Engineer: The target is a translation elongation factor-like protein from the Terrabacteria group, possibly a single domain of it. Its sequence is: MTEFQVQGIKVGNVEEFRWRFMDALIRLDMSLRVGDKVQIVGPDTDFRQTIRQIRVYHEKVKRGKPGQRVWVPVEEHVRPGDAVVVISRPEEGPRQRLGSA

The starting antibody Fv is: VH: DVQLQESGPSLVKPSQTLSLTCSVTGDSITSYAWSWIRKFPGNRLEYMGYVSDDGFPFYNPSLKSRISITRDTSKNQYYLDLNSVTTEDTATYYCANLGGDYWGQGTLVTVSA VL: DIVLTQSPATLSVTPGNSVSLSCRASQSVRDNLHWYQQKSHESPRLLIKAANTLQSGIPSRFSGSGSGTDFTLSINSVETEDFGMYFCQQVKKLPFTFGGGTKLEIK

Predicted complex (target, then binder):
């Protein structure tokens, strides 16, 4: 089984958290994708989760792009300024070993 | 003016699926994320999970293999399904918004042969 | 899961006296702690949001304090309608666990 480790790449910072929906607005400097495993970290924030959804305005997208603000569900409360770091990104498709070698 | 009402059976047999409905009035179901919470005999509360405003759920890991929380925005309702129940699932079940501002009255579900 | 420990389990008080109820978290939840009251045969009622924010319609004799791991619900001059169960809930990290409750009863 081949597993890629994405180096810890900071992709953005939290700008806002909405307690009524348990989601965060993230300003992106780098791409963020559905399926990414991230670490969200700040002075009193440190946890990991898989990104299950990304919204730009009101639309679900598979990828948030640099320069966008995106809404992302979070499993813990976050604070403005917390960094979002991609720590692994799964390969697309379940057959990464199709025998093409 | 937001009001929640649980409905469903009060008696379920072991091994069956417990299915409950929460009907929401006074606002659109898309205005909140919605939780299920249960209270066991002896006053212990358990957070079961929620469904987001776009239908994406979170489940308490203690229930993950057995629980499903869904919604129907056209009916302004959300639902709990708990599979393979035992007598230990006997509890009063509450629907509530994620923030805890609004709660239903609760419905007692007894699991008994 | 974050464990919330409430103490005392039962608190007997004469109406007119003041009380404090404790809730302690197994790890920091900052201010992400709610307090509920539940009377017999009723649903929980949110009293305090985010450690210290009194909810609309809740009497001012209720107040909340604390942050991190140690939280207190205070009731100044307890009234007869205040008797019942009190629960804390952490809302920092899913699942949003509850404390075991404190029963406030007439002495």
């Amino acid at each position: 089984m081949t597993e890629f480790q994405v180096q810890g790449i900071k992709v953005g910072n939290v700008e806002e958290f909405r307690w009524r929906f348990m989601d965060a607005l993230i300003r992106l400097d780098m791409s963020l994708r559905v399926g990414d495993k991230v670490q969200i970290v700040g002075p009193d924030t440190d946890f990991r989760q898989t990104i299950r959804q990304i919204r730009v305005y009101h639309e679900k997208v598979k990828r948030g792009k640099p320069g966008q603000r995106v809404w992302v569900p979070v499993e813990e409360h976050v604070r403005p300024g917390d960094a979002v770091v991609v720590i692994s990104r799964p390969e697309e498709g379940p057959r990464q070993r199709l025998g093409s070698a | 003016d937001v009001q929640l009402q649980e409905s469903g059976p009060s008696l379920v047999k072991p091994s069956q699926t417990l299915s409950l409905t929460c009907s929401v009035t006074g606002d659109s179901i898309t205005s909140y994320a919605w939780s299920w919470i249960r209270k066991f005999p002896g006053n212990r509360l358990e957070y079961m999970g929620y469904v987001s405003d776009d239908g994406f759920p979170f489940y308490n890991p203690s229930l993950k293999s057995r629980i499903s929380i869904t919604r129907d925005t056209s009916k302004n309702q959300y639902y709990l399904d708990l599979n393979s129940v035992t007598t230990e699932d006997t509890a009063t079940y509450y629907c509530a918004n994620l923030g805890g501002d609004y709660w239903g009255q609760g419905t007692l579900v007894t699991v008994s042969a | 899961d974050i464990v919330l420990t409430q103490s005392p389990a039962t608190l007997s008080v004469t109406p007119g006296n003041s009380v404090s109820l404790s809730c302690r978290a197994s790890q920091s939840v900052r201010d992400n702690l709610h307090w509920y009251q539940q009377k017999s045969h009723e649903s929980p009622r949110l009293l305090i949001k985010a450690a210290n924010t009194l909810q609309s319609g809740i009497p001012s004799r209720f107040s909340g304090s604390g942050s991190g791991t140690d939280f207190t619900l205070s009731i100044n001059s307890v009234e007869t309608e205040d008797f019942g169960m009190y629960f804390c809930q952490q809302v920092k990290k899913l699942p949003f666990t509850f404390g075991g409750g404190t029963k406030l009863e007439i002495k």

What is the site like?

Analyst: It spans strands and loops, with hydrophobic Trp19, Phe21 and Met22, basic Arg20, Arg52 and Arg55, and a loop carrying Glu75, Glu76 and His77. Target residues have no prefix, while H: and L: mark the binder's heavy and light chains, each numbered sequentially. All structures and binding outcomes here are computed predictions, and none has been measured.

Engineer: What does L:p.Arg30Leu do in CDR-L1?

Analyst: L:Arg30 forms a salt bridge with Asp44 but also lies against the like-charged Arg79. The mutation is expected to enhance affinity, so this mutant becomes the parent sequence, the baseline for what follows. Leucine still packs on Asp44, and relief from repulsion probably outweighs the lost bridge.

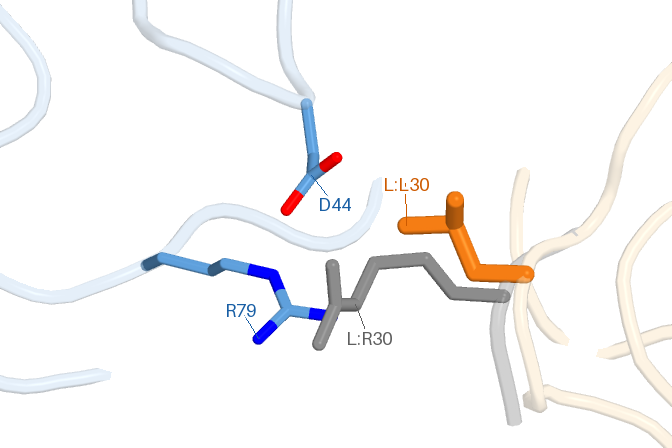
L:p.Arg30Leu beside Asp44 and Arg79, with the old side chain gray, the new one orange and target residues blue. The close-ups each come from a single predicted structure, whose polar contacts are dashed; the description keeps to bonds found in a majority of the models.

Engineer: And H:p.Gly99Leu, in CDR-H3?

Analyst: The glycine only grazes Trp19. This mutant ranks lower and is dropped. Leucine packs on Arg20, while H:Asp54 loses its salt bridge to Arg55 and H:Phe56 leaves Gln53 and Pro73. A branched, nonpolar side chain here may shift the heavy chain unfavorably.

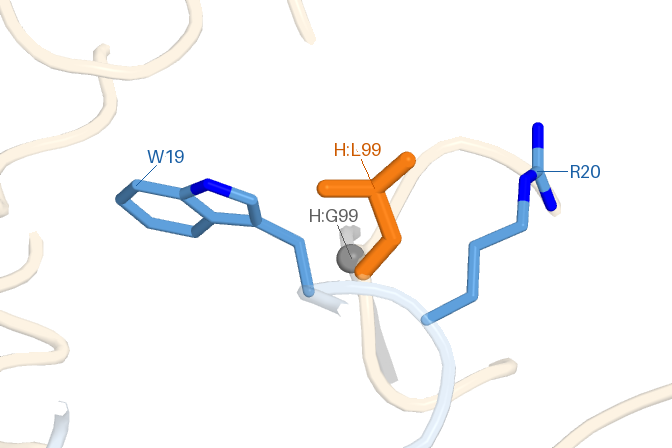
H:p.Gly99Leu with target Trp19 and Arg20.

Engineer: What about L:p.Asn32Leu, in CDR-L1?

Analyst: L:Asn32 packs on His77 and hydrogen-bonds to it. The mutant is expected to be a stronger binder and becomes the parent sequence. Leucine keeps the packing, and hydrogen bonds appear from H:Asp54 to Gln53 and from the H:Pro57 backbone to Arg52. Nonpolar contact with the histidine ring seems to serve better than the original hydrogen bond.

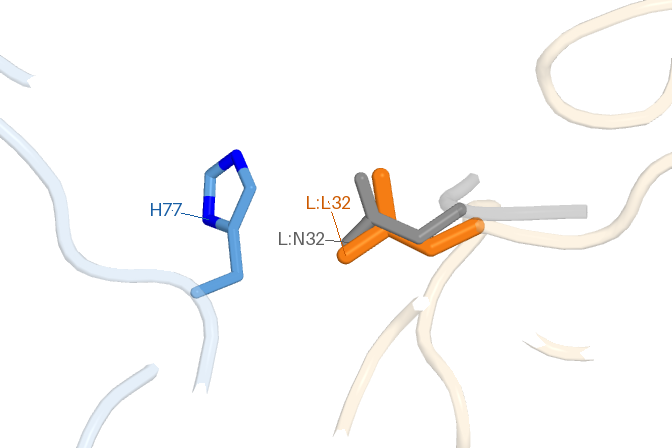
L:p.Asn32Leu with target His77.

Engineer: How does H:p.Ser31Thr fare in CDR-H1?

Analyst: H:Ser31 makes a backbone hydrogen bond to Arg20. Threonine ranks higher and is carried forward. It only brushes Phe21, and neighboring H:Tyr32 and H:Ala33 also lose interactions with Arg20, so the contacts do not explain the gain.

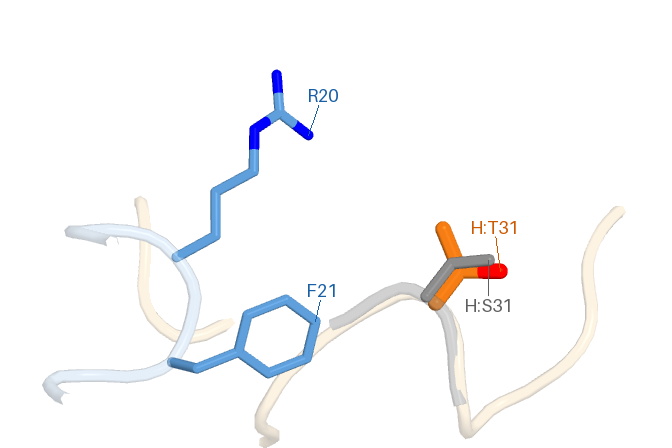
H:p.Ser31Thr with target Arg20 and Phe21.

Engineer: And next door, H:p.Tyr32Asp?

Analyst: The tyrosine has only glancing contact with Arg20 and Phe21. Predicted affinity rises, and aspartate joins the parent sequence. It forms a salt bridge with Arg20, so the likely benefit is exchanging an underused ring for a complementary charge.

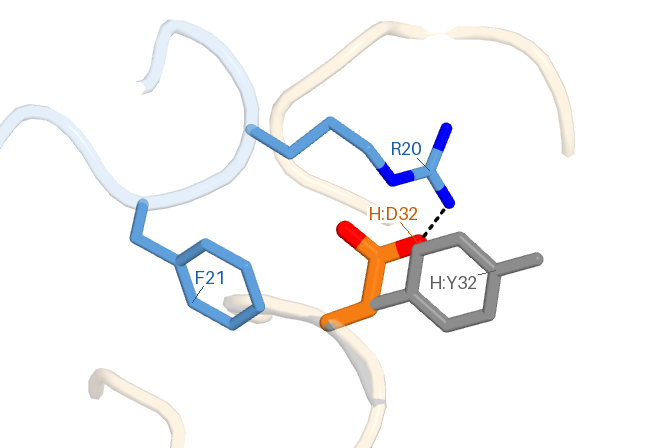
H:p.Tyr32Asp with target Arg20 and Phe21.

Engineer: What happens with H:p.Phe56Tyr in CDR-H2?

Analyst: H:Phe56 rests on Arg52, Gln53 and Pro73. The mutant ranks about the same, so the parent sequence stays. Tyrosine covers the same residues, though the H:Pro57 backbone bond to Arg52 goes. The added hydroxyl apparently contributes little.

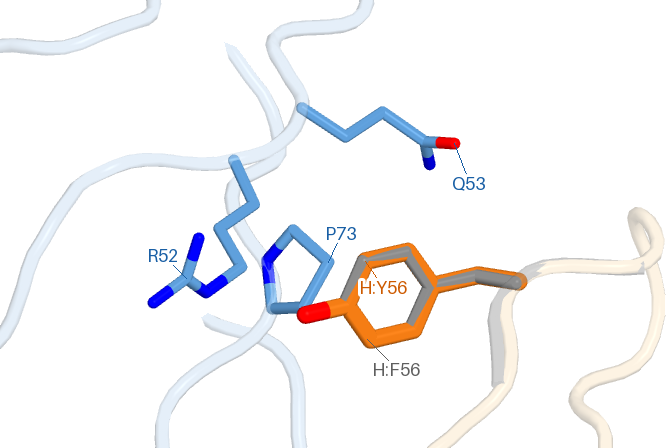
H:p.Phe56Tyr with target Arg52, Gln53 and Pro73.

Engineer: What of H:p.Ala33Leu + H:p.Tyr50Leu + L:p.Lys93His?

Analyst: H:Ala33 packs on Phe21, H:Tyr50 in CDR-H2 on Met22, and L:Lys93 in CDR-L3 on Glu76. The combination is expected to reduce affinity sharply and is discarded. H:Leu33 reaches Arg20, Phe21 and Met22, H:Leu50 has no stable contact, and L:His93 hydrogen-bonds to Glu76 and the Glu75 backbone. Meanwhile H:Leu98 leaves Phe21 and H:Asp101 loses a salt bridge to Arg20. Disturbed packing may contribute, but this mutant cannot single out a cause.

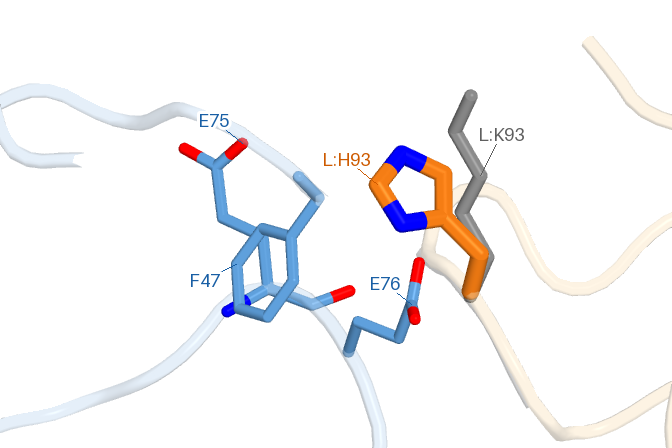
L:p.Lys93His, from the combined mutant, with target Phe47, Glu75 and Glu76.

Engineer: How about L:p.Leu94Tyr, in CDR-L3?

Analyst: L:Leu94 packs on Met22 and Glu75, and its backbone bonds to that of Glu75. The mutant ranks far lower and is not kept. No reliable bound arrangement emerges, so I can only infer that the larger ring disrupts a snug fit.

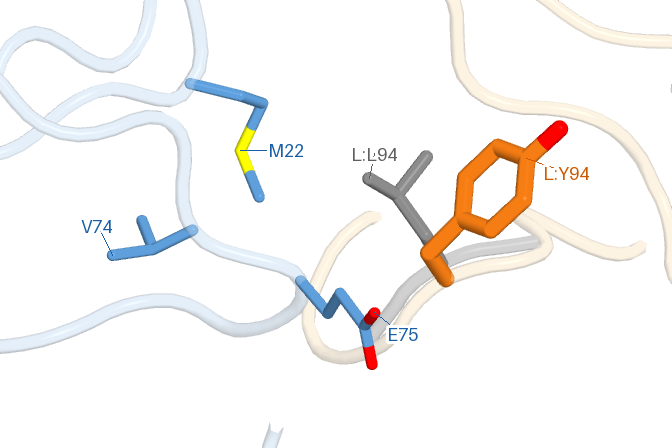
L:p.Leu94Tyr with target Met22, Val74 and Glu75.

Engineer: And L:p.Lys93His alone?

Analyst: The lysine lies against Glu76. A much weaker binder is expected, and the parent sequence stands. The binding position becomes uncertain, perhaps because mostly neutral histidine cannot replace a flexible positive charge beside an acidic loop. This mutation could suffice to explain the earlier combination's decline, though its partners may hurt too.

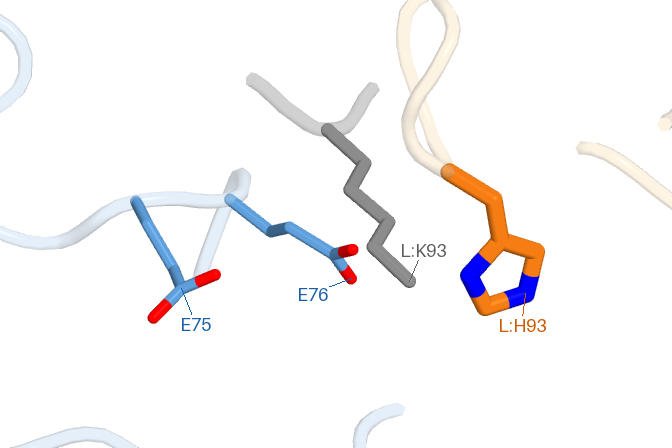
L:p.Lys93His with target Glu75 and Glu76.

Engineer: What does its neighbor do, with L:p.Lys92Tyr?

Analyst: L:Lys92 makes a salt bridge with Glu76 and a backbone-to-backbone hydrogen bond with His77. Predicted affinity falls steeply, so lysine stays. The modelled complex is too uncertain to read contacts from, but losing the charge pair is a plausible cause.

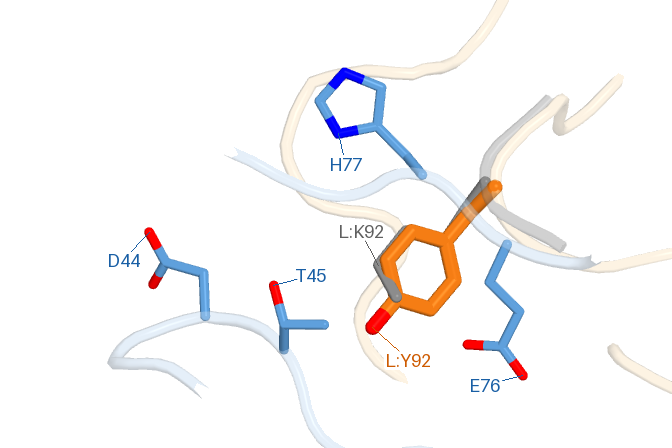
L:p.Lys92Tyr with target Asp44, Thr45, Glu76 and His77.

Engineer: Back in CDR-H2, what about H:p.Phe56Leu?

Analyst: The ring spans Arg52, Gln53 and Pro73. Leucine ranks much lower and is set aside. It retains Arg52 and Pro73 but misses Gln53, and farther away H:Leu98 loses Phe21 and L:Leu94 stops packing on Glu75. Since tyrosine is tolerated, this surface seems to favor a broad aromatic face.

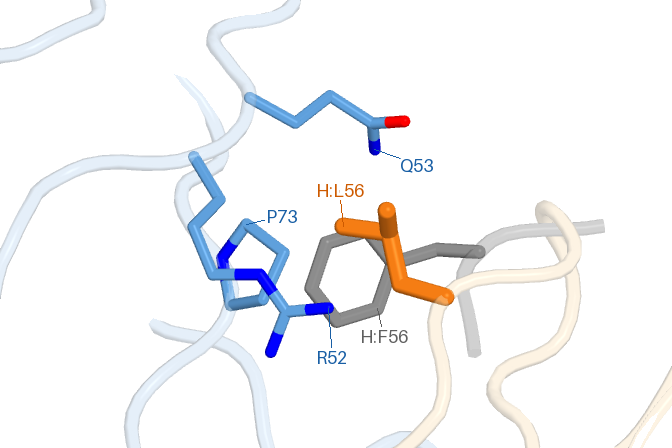
H:p.Phe56Leu with target Arg52, Gln53 and Pro73.

Engineer: And H:p.Asp54Ser + H:p.Gly99Leu + L:p.Phe96Trp?

Analyst: H:Asp54 in CDR-H2 hydrogen-bonds to Gln53 and pairs with Arg55, H:Gly99 skims Trp19, and L:Phe96 in CDR-L3 packs on Met22. This mutant is expected to be a far weaker binder and is dropped. Serine keeps the Gln53 bond and Arg55 packing without the salt bridge, leucine hardly reaches Trp19 or Arg20, and tryptophan stays on Met22. H:Leu99 is unfavorable on its own in an earlier parent sequence, but the shares of this loss are unresolved.

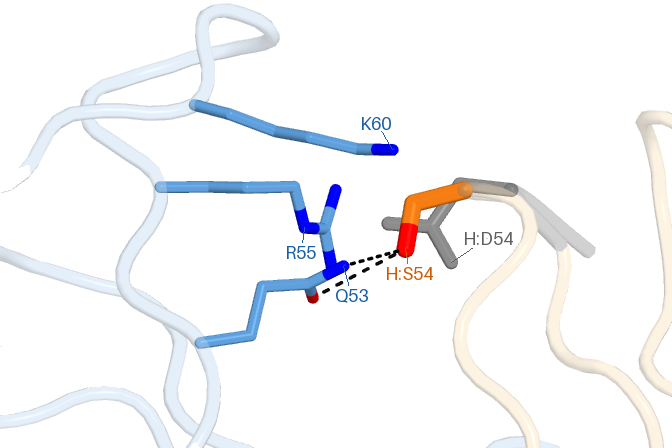
H:p.Asp54Ser, from the combined mutant, with target Gln53, Arg55 and Lys60.

Engineer: What is the effect of H:p.Phe58Arg?

Analyst: H:Phe58 makes only marginal contact with Arg52. The mutation is expected to reduce affinity greatly and is not adopted. Arginine just grazes Pro73 and Glu75, while H:Asp54 loses its polar links to Gln53 and Arg55. Positive charge near this basic patch may unsettle CDR-H2, or the ring may have been supporting the loop.

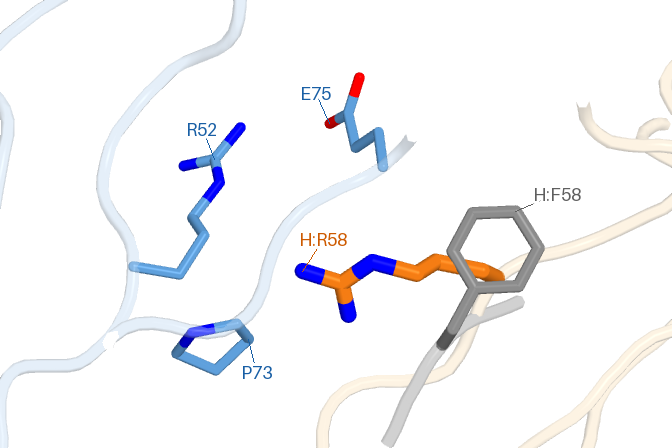
H:p.Phe58Arg with target Arg52, Pro73 and Glu75.

Engineer: And H:p.Ala33Glu, in CDR-H1?

Analyst: The alanine's methyl sits on Phe21. Glutamate ranks far below it, leaving the parent sequence unchanged. No dependable binding mode is predicted. A longer, charged side chain probably fits poorly against this hydrophobic ring, even with Arg20 nearby.

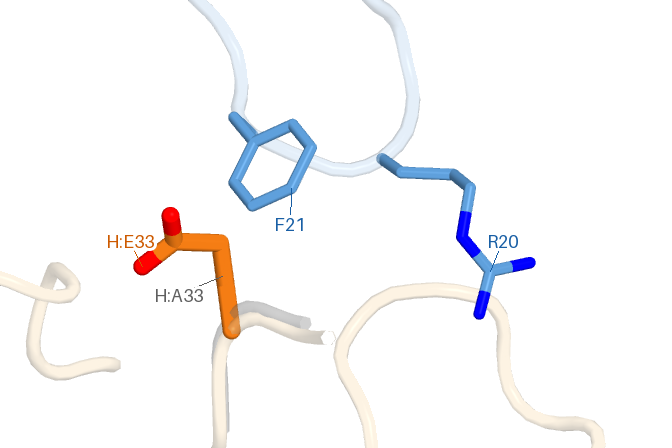
H:p.Ala33Glu, laid onto the parent sequence's pose, with target Arg20 and Phe21.

Engineer: What about H:p.Phe56Tyr + H:p.Pro57Ala + H:p.Gly99Gln?

Analyst: H:Phe56 packs on Arg52, Gln53 and Pro73, the H:Pro57 backbone bonds to Arg52, and H:Gly99 scarcely meets Trp19. Together the mutations are expected to enhance affinity, and all enter the parent sequence. Tyrosine holds Gln53 and Pro73, and alanine has no lasting contact. Glutamine packs on Trp19 and hydrogen-bonds to it, including to its backbone, while L:His34 and L:Lys49 also gain packing there. An amide offers bonds that leucine cannot, which may help, but neither H:Gln99 nor H:Ala57 is isolated, so the credit belongs to the set.

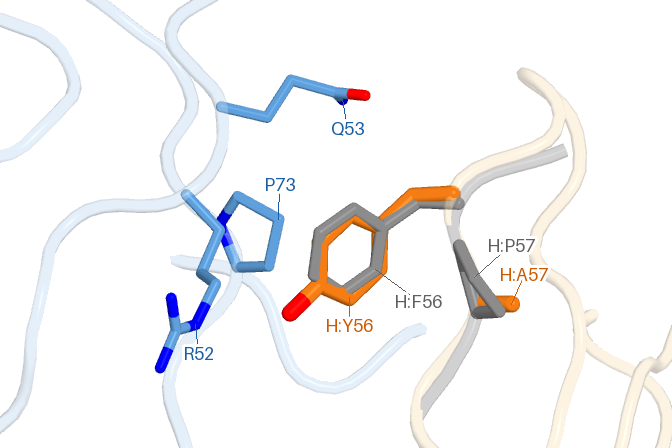
H:p.Phe56Tyr + H:p.Pro57Ala, from the combined mutant, with target Arg52, Gln53 and Pro73.

Engineer: How does H:p.Asp54Asn compare?

Analyst: H:Asp54 now has the Arg55 salt bridge, a hydrogen bond to Gln53, and packing and a backbone bond with Lys60. Expected affinity is essentially unchanged, so aspartate remains. Asparagine packs on Arg55 and makes a backbone hydrogen bond with it, suggesting that the charge is dispensable here.

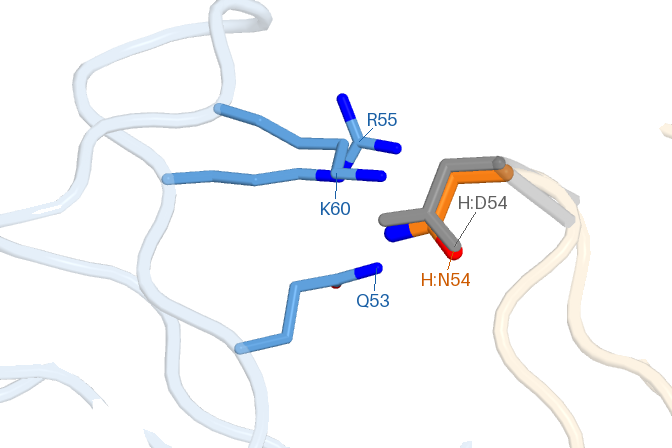
H:p.Asp54Asn with target Gln53, Arg55 and Lys60.

Engineer: And L:p.Lys93Leu?

Analyst: L:Lys93 still packs on Glu76. This mutant ranks lower and is not retained. Leucine keeps that packing, so, as with histidine, the missing positive charge is the likely cost, even though this parent sequence shows no direct salt bridge there.

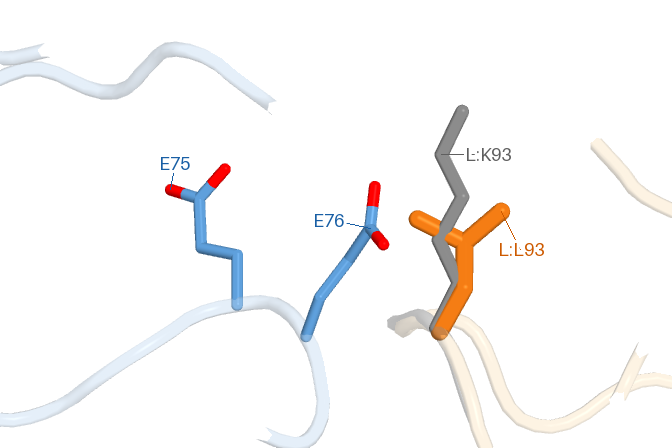
L:p.Lys93Leu with target Glu75 and Glu76.

Engineer: Which design is best overall?

Analyst: It carries H:p.Ser31Thr + H:p.Tyr32Asp + H:p.Phe56Tyr + H:p.Pro57Ala + H:p.Gly99Gln + L:p.Arg30Leu + L:p.Asn32Leu. It ranks far above the start, with a confidently predicted interface. Its sequence is: VH: DVQLQESGPSLVKPSQTLSLTCSVTGDSITTDAWSWIRKFPGNRLEYMGYVSDDGYAFYNPSLKSRISITRDTSKNQYYLDLNSVTTEDTATYYCANLQGDYWGQGTLVTVSA VL: DIVLTQSPATLSVTPGNSVSLSCRASQSVLDLLHWYQQKSHESPRLLIKAANTLQSGIPSRFSGSGSGTDFTLSINSVETEDFGMYFCQQVKKLPFTFGGGTKLEIK

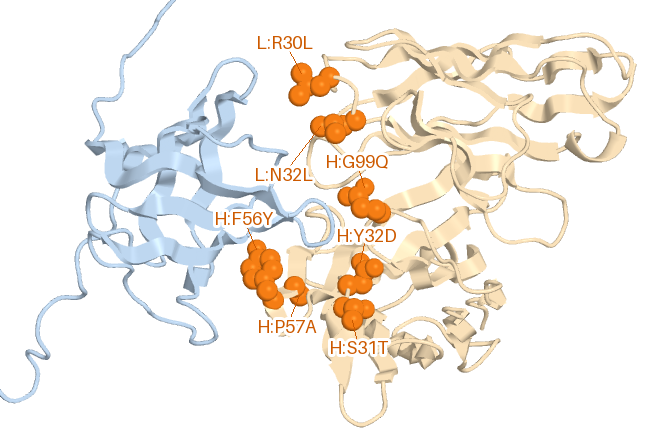
The whole final complex, with the target pale blue, the binder pale orange and side chains that differ from the start as orange spheres.

Engineer: So what does this target want from a binder?

Analyst: The predictions favor lysines at L:92 and L:93 beside Glu76, with L:Leu94 fitted against Met22 and Glu75. They favor leucines at L:30 and L:32, against Asp44 and His77, and an acid at H:32 for Arg20. In the best model, small H:Ala33, H:Leu98 and L:Phe96 cover Phe21 and Met22, while H:Gln99 and light-chain residues surround Trp19, though the glutamine's own contribution is unproven. H:56 appears to need an aromatic ring over Gln53 and Pro73, and H:54 accepts aspartate or asparagine.

They disfavor arginine at L:30 or H:58, glutamate at H:33, leucine at H:56 or H:99, tyrosine at L:94, and removing either CDR-L3 lysine.